Side-chain recognition between a nanobody and a YfiR family protein

The target is a YfiR family protein from a Bacteroidota bacterium: MKKLNYLLLSIVLMVLCIGNTQAQSDFRMQSVFIYNFTRLIAWPADYQSGDFIIAVYGNSGMSQEIEEMARTKRAGNQSIVAANFSSVEDISKCHILYIPSNQSRRISEIVAALKAKNINALVITDSRNAINNGSVINFTIVDNRHRFELSQDNARAMGLNPGGEIARLAILTD

The starting nanobody, numbered sequentially along its chain, is: QVQLVESGGGLVQPGRSLRLSCAASGYSFEYNDMAWYRQAPGKQRELVASILFLGSTKYADSVKGRFTISRDNGKNTVYLQMNSLKPEDTAVYYCNVRFYDYWGQGTQVTVSS

Structure prediction before any mutation:
Amino acid sequence: MKKLNYLLLSIVLMVLCIGNTQAQSDFRMQSVFIYNFTRLIAWPADYQSGDFIIAVYGNSGMSQEIEEMARTKRAGNQSIVAANFSSVEDISKCHILYIPSNQSRRISEIVAALKAKNINALVITDSRNAINNGSVINFTIVDNRHRFELSQDNARAMGLNPGGEIARLAILTD
Amino acid sequence: QVQLVESGGGLVQPGRSLRLSCAASGYSFEYNDMAWYRQAPGKQRELVASILFLGSTKYADSVKGRFTISRDNGKNTVYLQMNSLKPEDTAVYYCNVRFYDYWGQGTQVTVSS
């Protein structure tokens, strides 16, 4: 009886670990795109010195991938720093703000807060209709391949210059 | 799982050519920078050539003009064309995916009379 209970608990824990590994694999794939964006987007001059800040809003497995990137990669000559924001009030200067799908209802509010605070952040999302809510880049899957949507208008509204190379890679929304 | 499989090495005479291939799987190949490194016995591993995901290339001075790195995103494969081979090119050649810092098992190239 006790041995059967331990076996059932072990199976449940193993299943939970397998599910988390698949979700984390998707975040790791998306982190490659985020890294590439640091080389394909132009920020204003006052963002080109000091740390390159990549922030995650709320709770997401993306935080782990950004922390690993910060330890092992650079954005050109800038050190990458991972940040997390728990609320709109906590938002401060960052180059990239990832808004996870479980926060998709807050995208418009977060984008408005960034603009009100004069923060020139690349807003990245992974949810339906995110571009219409002010996101600049939205991750999507097309034909079983990871792709991304890009709004050049939303990028410019955030004070960013998307280069020709990123536009050729994207699904352009405008 | 990331997998890199090198092939095309062998024993050749100086001045001959070889083409190395690296078949890749387990990641989005088209969005990743790739590189070839080599390691001769008793020496440190050194960069031979790199190719960025958008196609820009770099070469070690010792191979510039003789070696060409290329990629085929449809086949998930990176190549190293090695022309005018010299004895000092003798090494184990490794394929590398830079973002993951993962290495294949290598392929031996021996250039000897």
């Amino acid at each position: 009886m006790k041995k059967l209970n331990y076996l059932l608990l072990s199976i449940v824990l193993m299943v939970l670990c397998i599910g988390n590994t698949q979700a984390q694999s998707d975040f790791r794939m998306q982190s490659v795109f985020i890294y590439n964006f640091t080389r394909l987007i132009a920020w204003p001059a006052d963002y080109q010195s000091g740390d390159f800040i990549i922030a995650v809003y709320g709770n997401s497995g993306m935080s782990q991938e950004i922390e690993e990137m910060a330890r092992t990669k650079r954005a050109g000559n800038q050190s990458i720093v991972a940040a997390n924001f728990s609320s709109v009030e906590d938002i401060s200067k960052c180059h990239i703000l990832y808004i996870p799908s479980n926060q998709s209802r807050r995208i418009s509010e977060i984008v408005a807060a960034l603009k009100a605070k004069n923060i020139n952040a690349l807003v990245i999302t992974d949810s339906r209709n995110a571009i219409n809510n002010g996101s600049v880049i939205n991750f999507t899957i097309v034909d079983n391949r990871h792709r991304f949507e890009l709004s050049q208008d939303n990028a410019r509204a955030m004070g960013l210059n998307p280069g020709g190379e990123i536009a050729r890679l994207a699904i352009l929304t405008d | 799982q990331v997998q890199l499989v090198e092939s095309g090495g062998g024993l050749v005479q100086p001045g001959r050519s070889l083409r190395l291939s690296c078949a890749a799987s387990g990641y989005s190949f088209e969005y990743n920078d790739m590189a070839w490194y080599r390691q001769a016995p008793g020496k440190q591993r050194e960069l031979v050539a790199s190719i960025l995901f958008l196609g820009s290339t770099k070469y070690a001075d010792s191979v510039k003009g003789r070696f060409t790195i290329s990629r085929d995103n449809g086949k998930n494969t990176v190549y190293l064309q090695m022309n005018s081979l010299k004895p000092e090119d003798t090494a184990v050649y490794y394929c590398n995916v830079r973002f993951y810092d993962y290495w294949g098992q290598g392929t031996q190239v021996t250039v000897s009379s």

Nothing here has been measured; all structures and effects on binding are computed predictions.

The model suggests that Y31D with F99V leaves affinity for the target lower than before. In the parent sequence, the binder's Tyr31 in CDR1 rests against target Phe33 and makes a backbone hydrogen bond to target Asn36, while Phe99 in CDR3 lies among the target's Ser31, Val32, Tyr35 and Lys73. The variant cannot be placed reliably, but removing both rings plausibly costs much nonpolar contact. The parent sequence is kept.

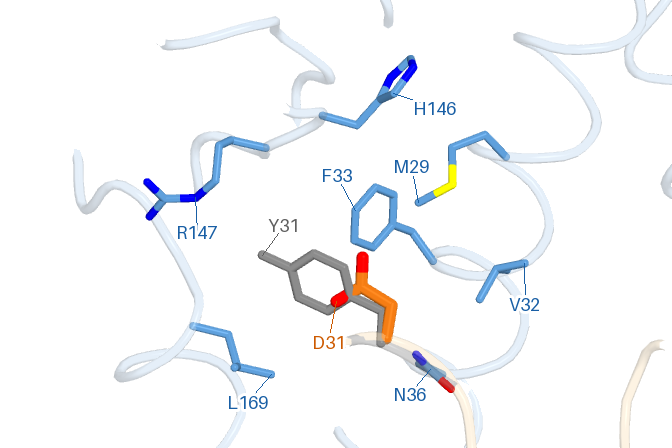
Y31D, overlaid on the parent pose near target Phe33 and Asn36, with the old side chain gray, the new one orange and target residues blue. Throughout, dashed lines are the polar contacts of just the one model drawn; a bond that most other predictions lack is treated as absent in the text.

The Y31F, Y100F double mutant should bind the target more avidly than the parent sequence. The binder's Phe31 keeps the tyrosine's contacts and adds target Leu169. In CDR3, Phe100 reaches the target's Met29 and Val32 as well as Arg28, which Tyr100 already met. Elsewhere, the binder's Phe53 gains target Arg39 and Leu40, while its Ser28 and Leu54 lose target Met29 and Leu169, respectively. These largely nonpolar surroundings may suit rings without hydroxyls, though neither mutation can be credited alone. Both enter the parent sequence.

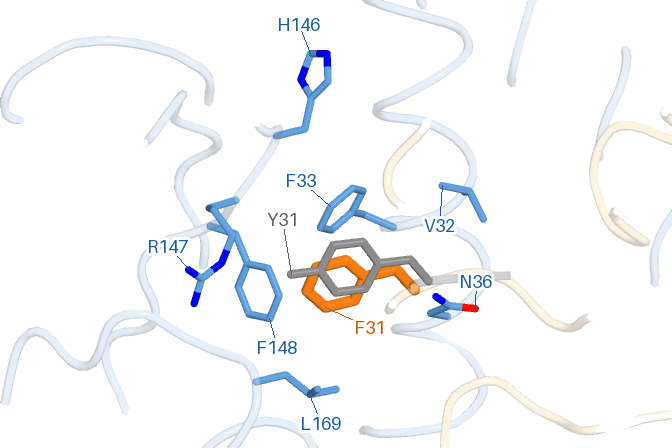
Y31F beside target Phe33, Asn36 and Leu169.

With N32A and F100Y, engagement of the target is predicted to wane. The binder's Asn32 in CDR1 and its Phe100 both lean on target Val32, so shortening one and returning a hydroxyl to the other may disturb a shared patch. No dependable structure emerges to confirm this, and neither mutation is kept.

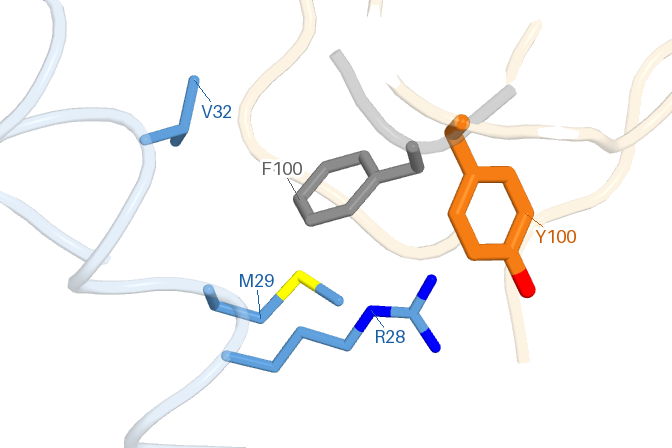
F100Y, overlaid on the parent pose near target Arg28, Met29 and Val32.

In silico, G26L with F31S should lower affinity sharply. The binder's Gly26 in CDR1 only grazes target Met29, whereas its Phe31 sits against target Phe33 and Leu169. Serine is probably too small and polar to replace that ring, and leucine may also restrict a loop that glycine leaves flexible. The variant's position on the target is uncertain, and it is dropped.

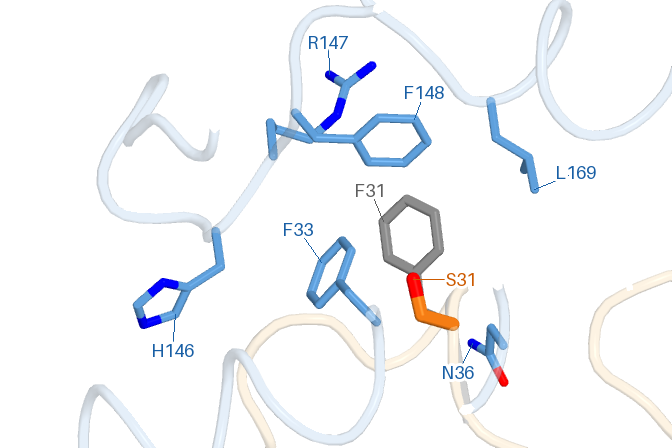
F31S, overlaid on the parent pose near target Phe33, Asn36 and Leu169.

The model suggests that R98D leaves affinity higher than before. Arg98 in the binder's CDR3 has no lasting partner on the target, but Asp98 forms a salt bridge with target Lys73. The gain belongs to this single mutation, and the likely reason is that a negative charge replaces a positive one near the lysine. Asp98 joins the parent sequence.

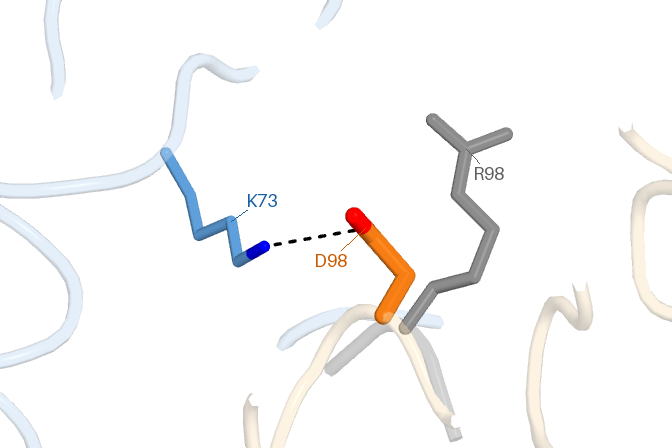
R98D beside target Lys73.

The E30Y, L54S mutant should bind far less avidly than the parent sequence. Glu30 in CDR1 pairs with target Arg145, and Leu54 in CDR2 lies against target Glu165. Tyrosine lacks the charge for that salt bridge, and serine offers less packing surface. Both losses may count, although the model settles on no clear arrangement for the variant, which is discarded.

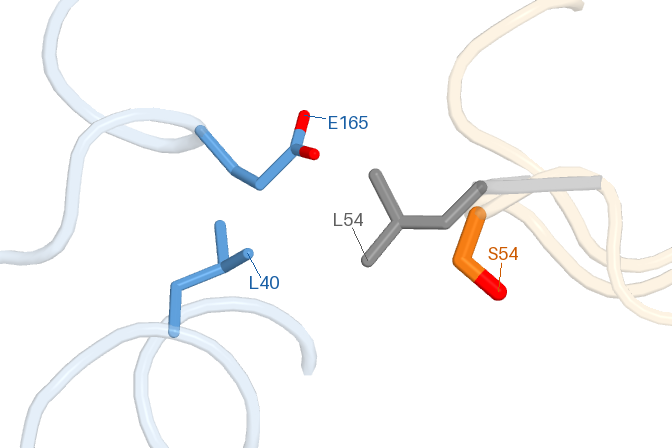
L54S, overlaid on the parent pose near target Leu40 and Glu165.

Engagement of the target by the S28I, E30Y variant is expected to weaken. Ser28 in CDR1 brushes the target's Phe33, Arg145 and His146, while its isoleucine replacement holds no consistent contact. The binder's Tyr30 gives up the salt bridge to target Arg145 for a hydrogen bond to the backbone of target His146. That neutral bond may be a poor substitute for an ion pair, though the isoleucine could share the cost. The parent sequence stands.

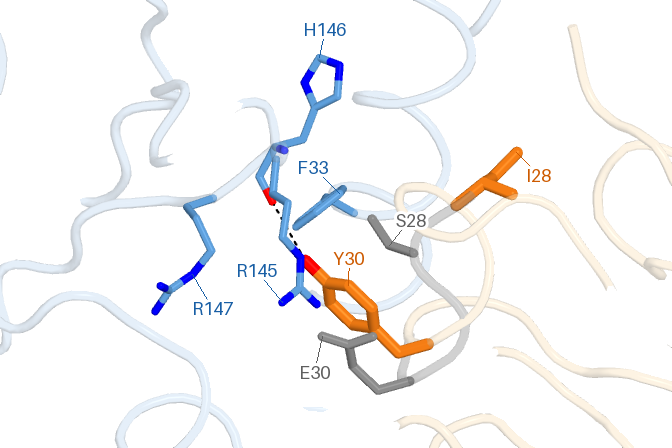
E30Y and S28I near target Phe33, Arg145 and His146.

In silico, D33L with L54D should reduce affinity greatly. Asp33 in CDR1 forms a salt bridge with target Arg39, which leucine cannot do. Aspartate at binder position 54 would also bring a negative charge toward target Glu165, where leucine had packed. Lost attraction and added repulsion are a reasonable reading, but there is no trustworthy complex to check it against. Both mutations are set aside.

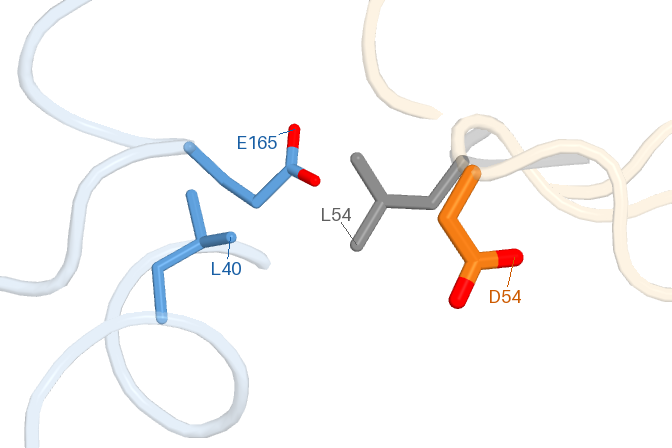
L54D, overlaid on the parent pose near target Leu40 and Glu165.

The model suggests that F31G with D98Y leaves affinity much lower than before. Glycine removes the binder's ring from target Phe33 and Leu169, and tyrosine removes the charge that pairs with target Lys73. The new contacts are unresolved, but the variant appears to sacrifice a hold in both CDR1 and CDR3, and it is not retained.

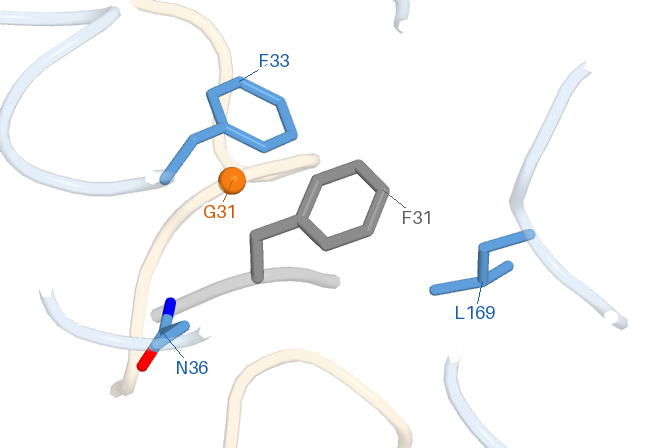
F31G beside target Phe33, Asn36 and Leu169.

The D33L, D98E mutant should bind much less avidly than the parent sequence, which stays in place. The binder's two aspartates pair with target Arg39 and Lys73, respectively. Leucine abolishes the first charge, whereas glutamate keeps the second on a longer arm. Chemistry makes D33L the likelier cause, but without a well-defined binding geometry, a poor fit of the glutamate cannot be excluded.

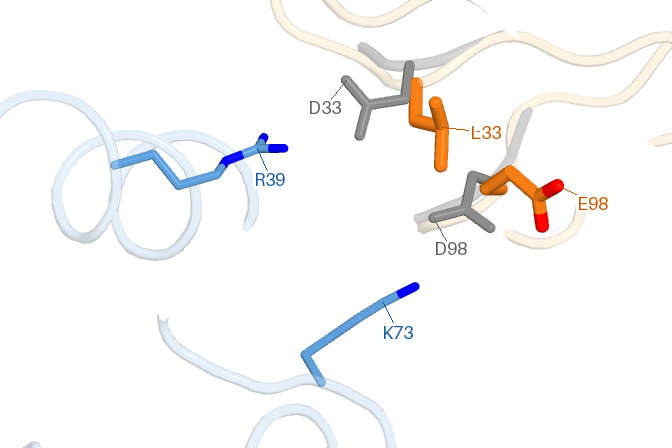
D98E and D33L, overlaid on the parent pose near target Arg39 and Lys73.

For D98L with F99M, predicted engagement of the target falls steeply. The binder's Asp98 and Phe99 both meet target Lys73, and the ring also nestles among the target's Ser31, Val32, Tyr35 and Met69. Leucine forfeits the salt bridge, and flexible methionine may fill this site less well than a flat ring. The variant finds no convincing placement and is dropped.

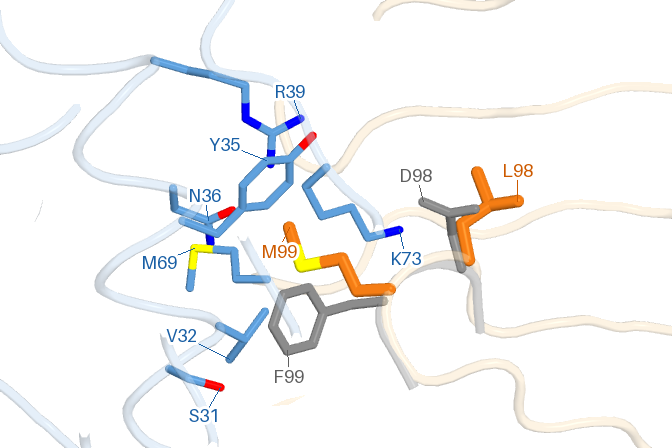
F99M and D98L, overlaid on the parent pose near target Tyr35, Met69 and Lys73.

In silico, L54S alone should lower affinity for the target. The binder's Leu54 packs against target Glu165, but the serine scarcely reaches it. Glutamate has a nonpolar stem beneath its charged tip, and leucine may supply the bulk to cover it. The parent sequence keeps Leu54.

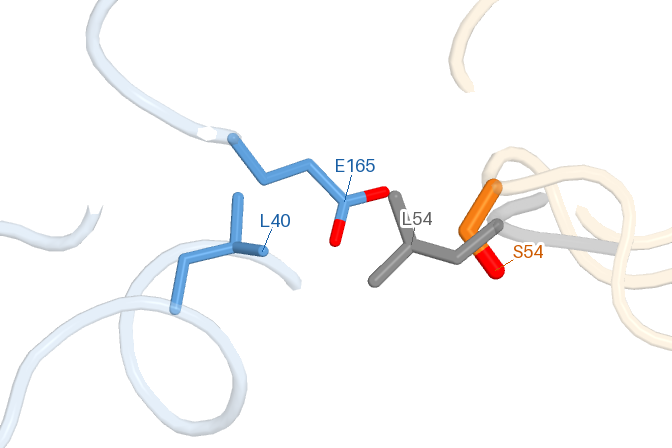
L54S beside target Leu40 and Glu165.

The model suggests that N32R with F99M leaves affinity far lower than before. The binder's compact Asn32 rests on target Val32, where a long, charged arginine may be hard to accommodate. Methionine again displaces the binder's ring from the site around target Tyr35 and Met69. The variant's contacts are too uncertain to apportion the loss, and neither mutation is carried forward.

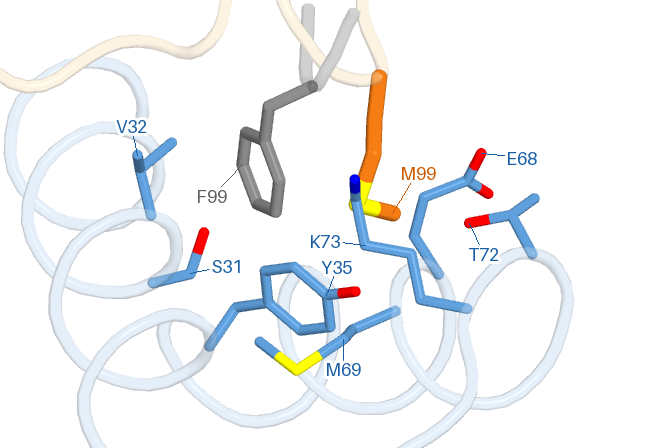
F99M among target Ser31, Val32, Tyr35, Met69 and Lys73.

The F31R, N32K mutant should bind far less avidly than the parent sequence. The original residues lie against the target's Phe33, Leu169 and Val32, a hydrophobic surface that would probably offer two positive side chains little compensation for shedding water. The model cannot seat this variant with any certainty, and the parent sequence is unchanged.

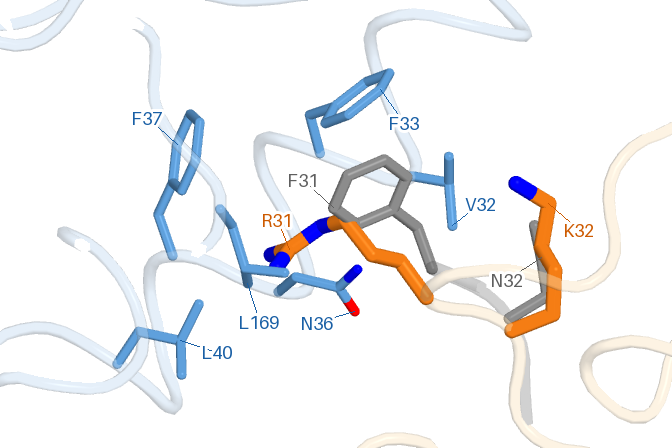
F31R and N32K, overlaid on the parent pose near target Val32, Phe33 and Leu169.

Engagement of the target by the F29I, F99Y variant is predicted to intensify. The binder's Tyr99 preserves the phenylalanine's packing and adds a hydrogen bond to target Ser31. In CDR1, Phe29 only skims target Arg145 and Ile29 has no regular partner, so contacts say little about that mutation. The added hydrogen bond is a plausible source of the gain, though it is not tested alone. Both mutations enter the parent sequence.

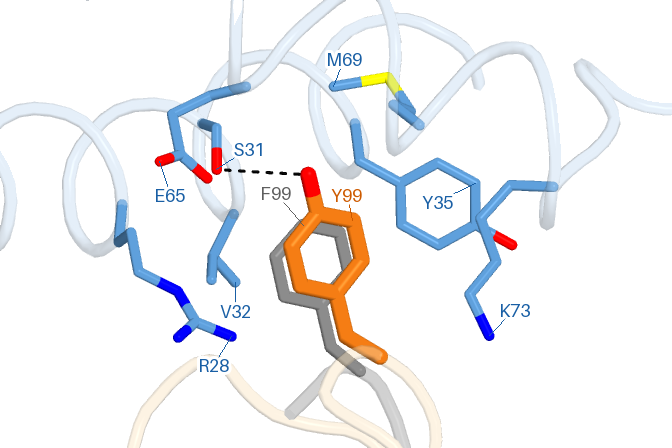
F99Y among target Ser31, Val32, Tyr35, Met69 and Lys73.

In silico, D33L with L54S should lower affinity severely. The binder's Leu33 makes only glancing contact with target Arg39, in place of the salt bridge. Its Ser54 this time packs against target Glu165 and hydrogen-bonds to it, but lacks the contact with target Leu169 that Leu54 makes in the current parent sequence. The new bond apparently cannot repay these losses, and the variant is discarded.

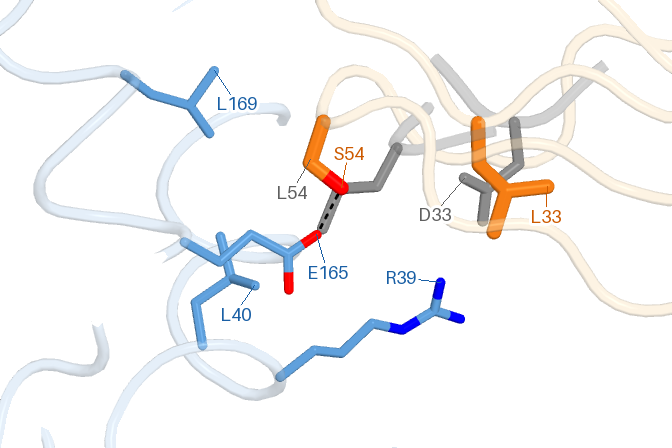
L54S and D33L near target Arg39, Leu40, Glu165 and Leu169.

The model suggests that D33L with Y99F leaves affinity much lower than before. The binder loses both the carboxylate that pairs with target Arg39 and the hydroxyl that bonds to target Ser31, and no reliable complex results. Since phenylalanine serves at binder position 99 in earlier parent sequences, the lost salt bridge is probably the larger cost. Neither mutation is kept.

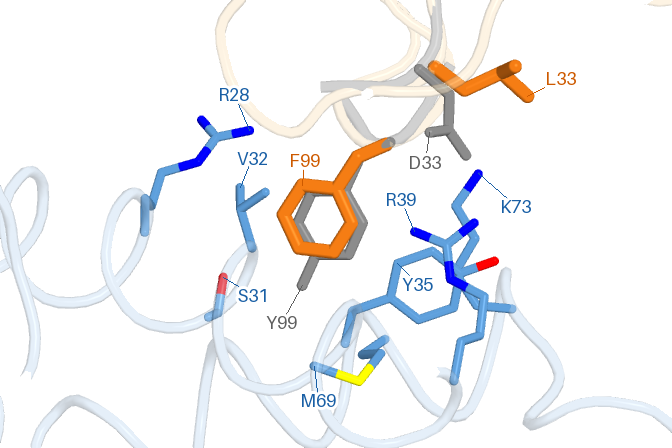
Y99F and D33L, overlaid on the parent pose near target Ser31, Tyr35 and Arg39.

The best design carries F29I, Y31F, R98D, F99Y and Y100F. It is predicted to bind far better than the starting nanobody, with moderate confidence in the modelled interface. Its sequence is: QVQLVESGGGLVQPGRSLRLSCAASGYSIEFNDMAWYRQAPGKQRELVASILFLGSTKYADSVKGRFTISRDNGKNTVYLQMNSLKPEDTAVYYCNVDYFDYWGQGTQVTVSS

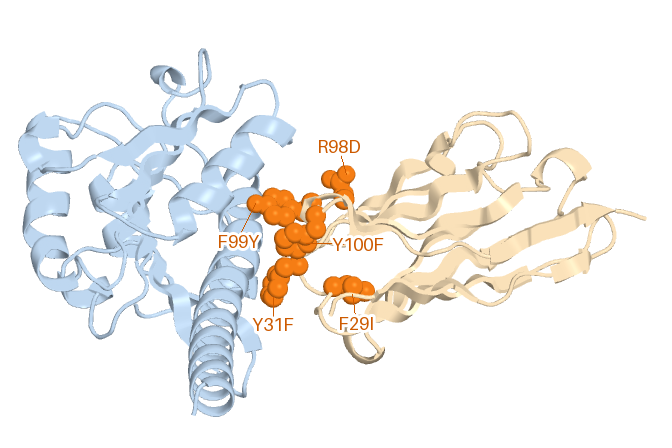
The whole final complex, with the target pale blue, the binder pale orange and side chains that differ from the start as orange spheres.

The predictions favor a binder that meets this target's basic residues with acidic ones: Glu30 for target Arg145, Asp33 for target Arg39 and Asp98 for target Lys73. Only Asp98 is supported by a single mutation, but every variant that replaces one of these acids is predicted to bind more weakly.

They also favor aromatic rings against the target's helical surface. Phenylalanine suits binder position 31, beside target Phe33, and position 100, beside target Arg28 and Val32. Tyrosine suits binder position 99, where the ring packs near target Tyr35 and Met69 and the hydroxyl finds target Ser31. In CDR2, a bulky nonpolar Leu54 covers target Glu165 and Leu169, next to the unvaried Phe53 on target Asn36, Arg39 and Leu40. The binder's Tyr27 and Tyr102, also unvaried, reach target Met29 and Arg28, respectively.

On evidence drawn mostly from paired mutations, the predictions argue against neutralizing the binder's interface acids, placing small or charged residues at its position 31, or removing the ring at 99. They likewise disfavor alanine or a basic residue at binder position 32, and serine or aspartate at 54.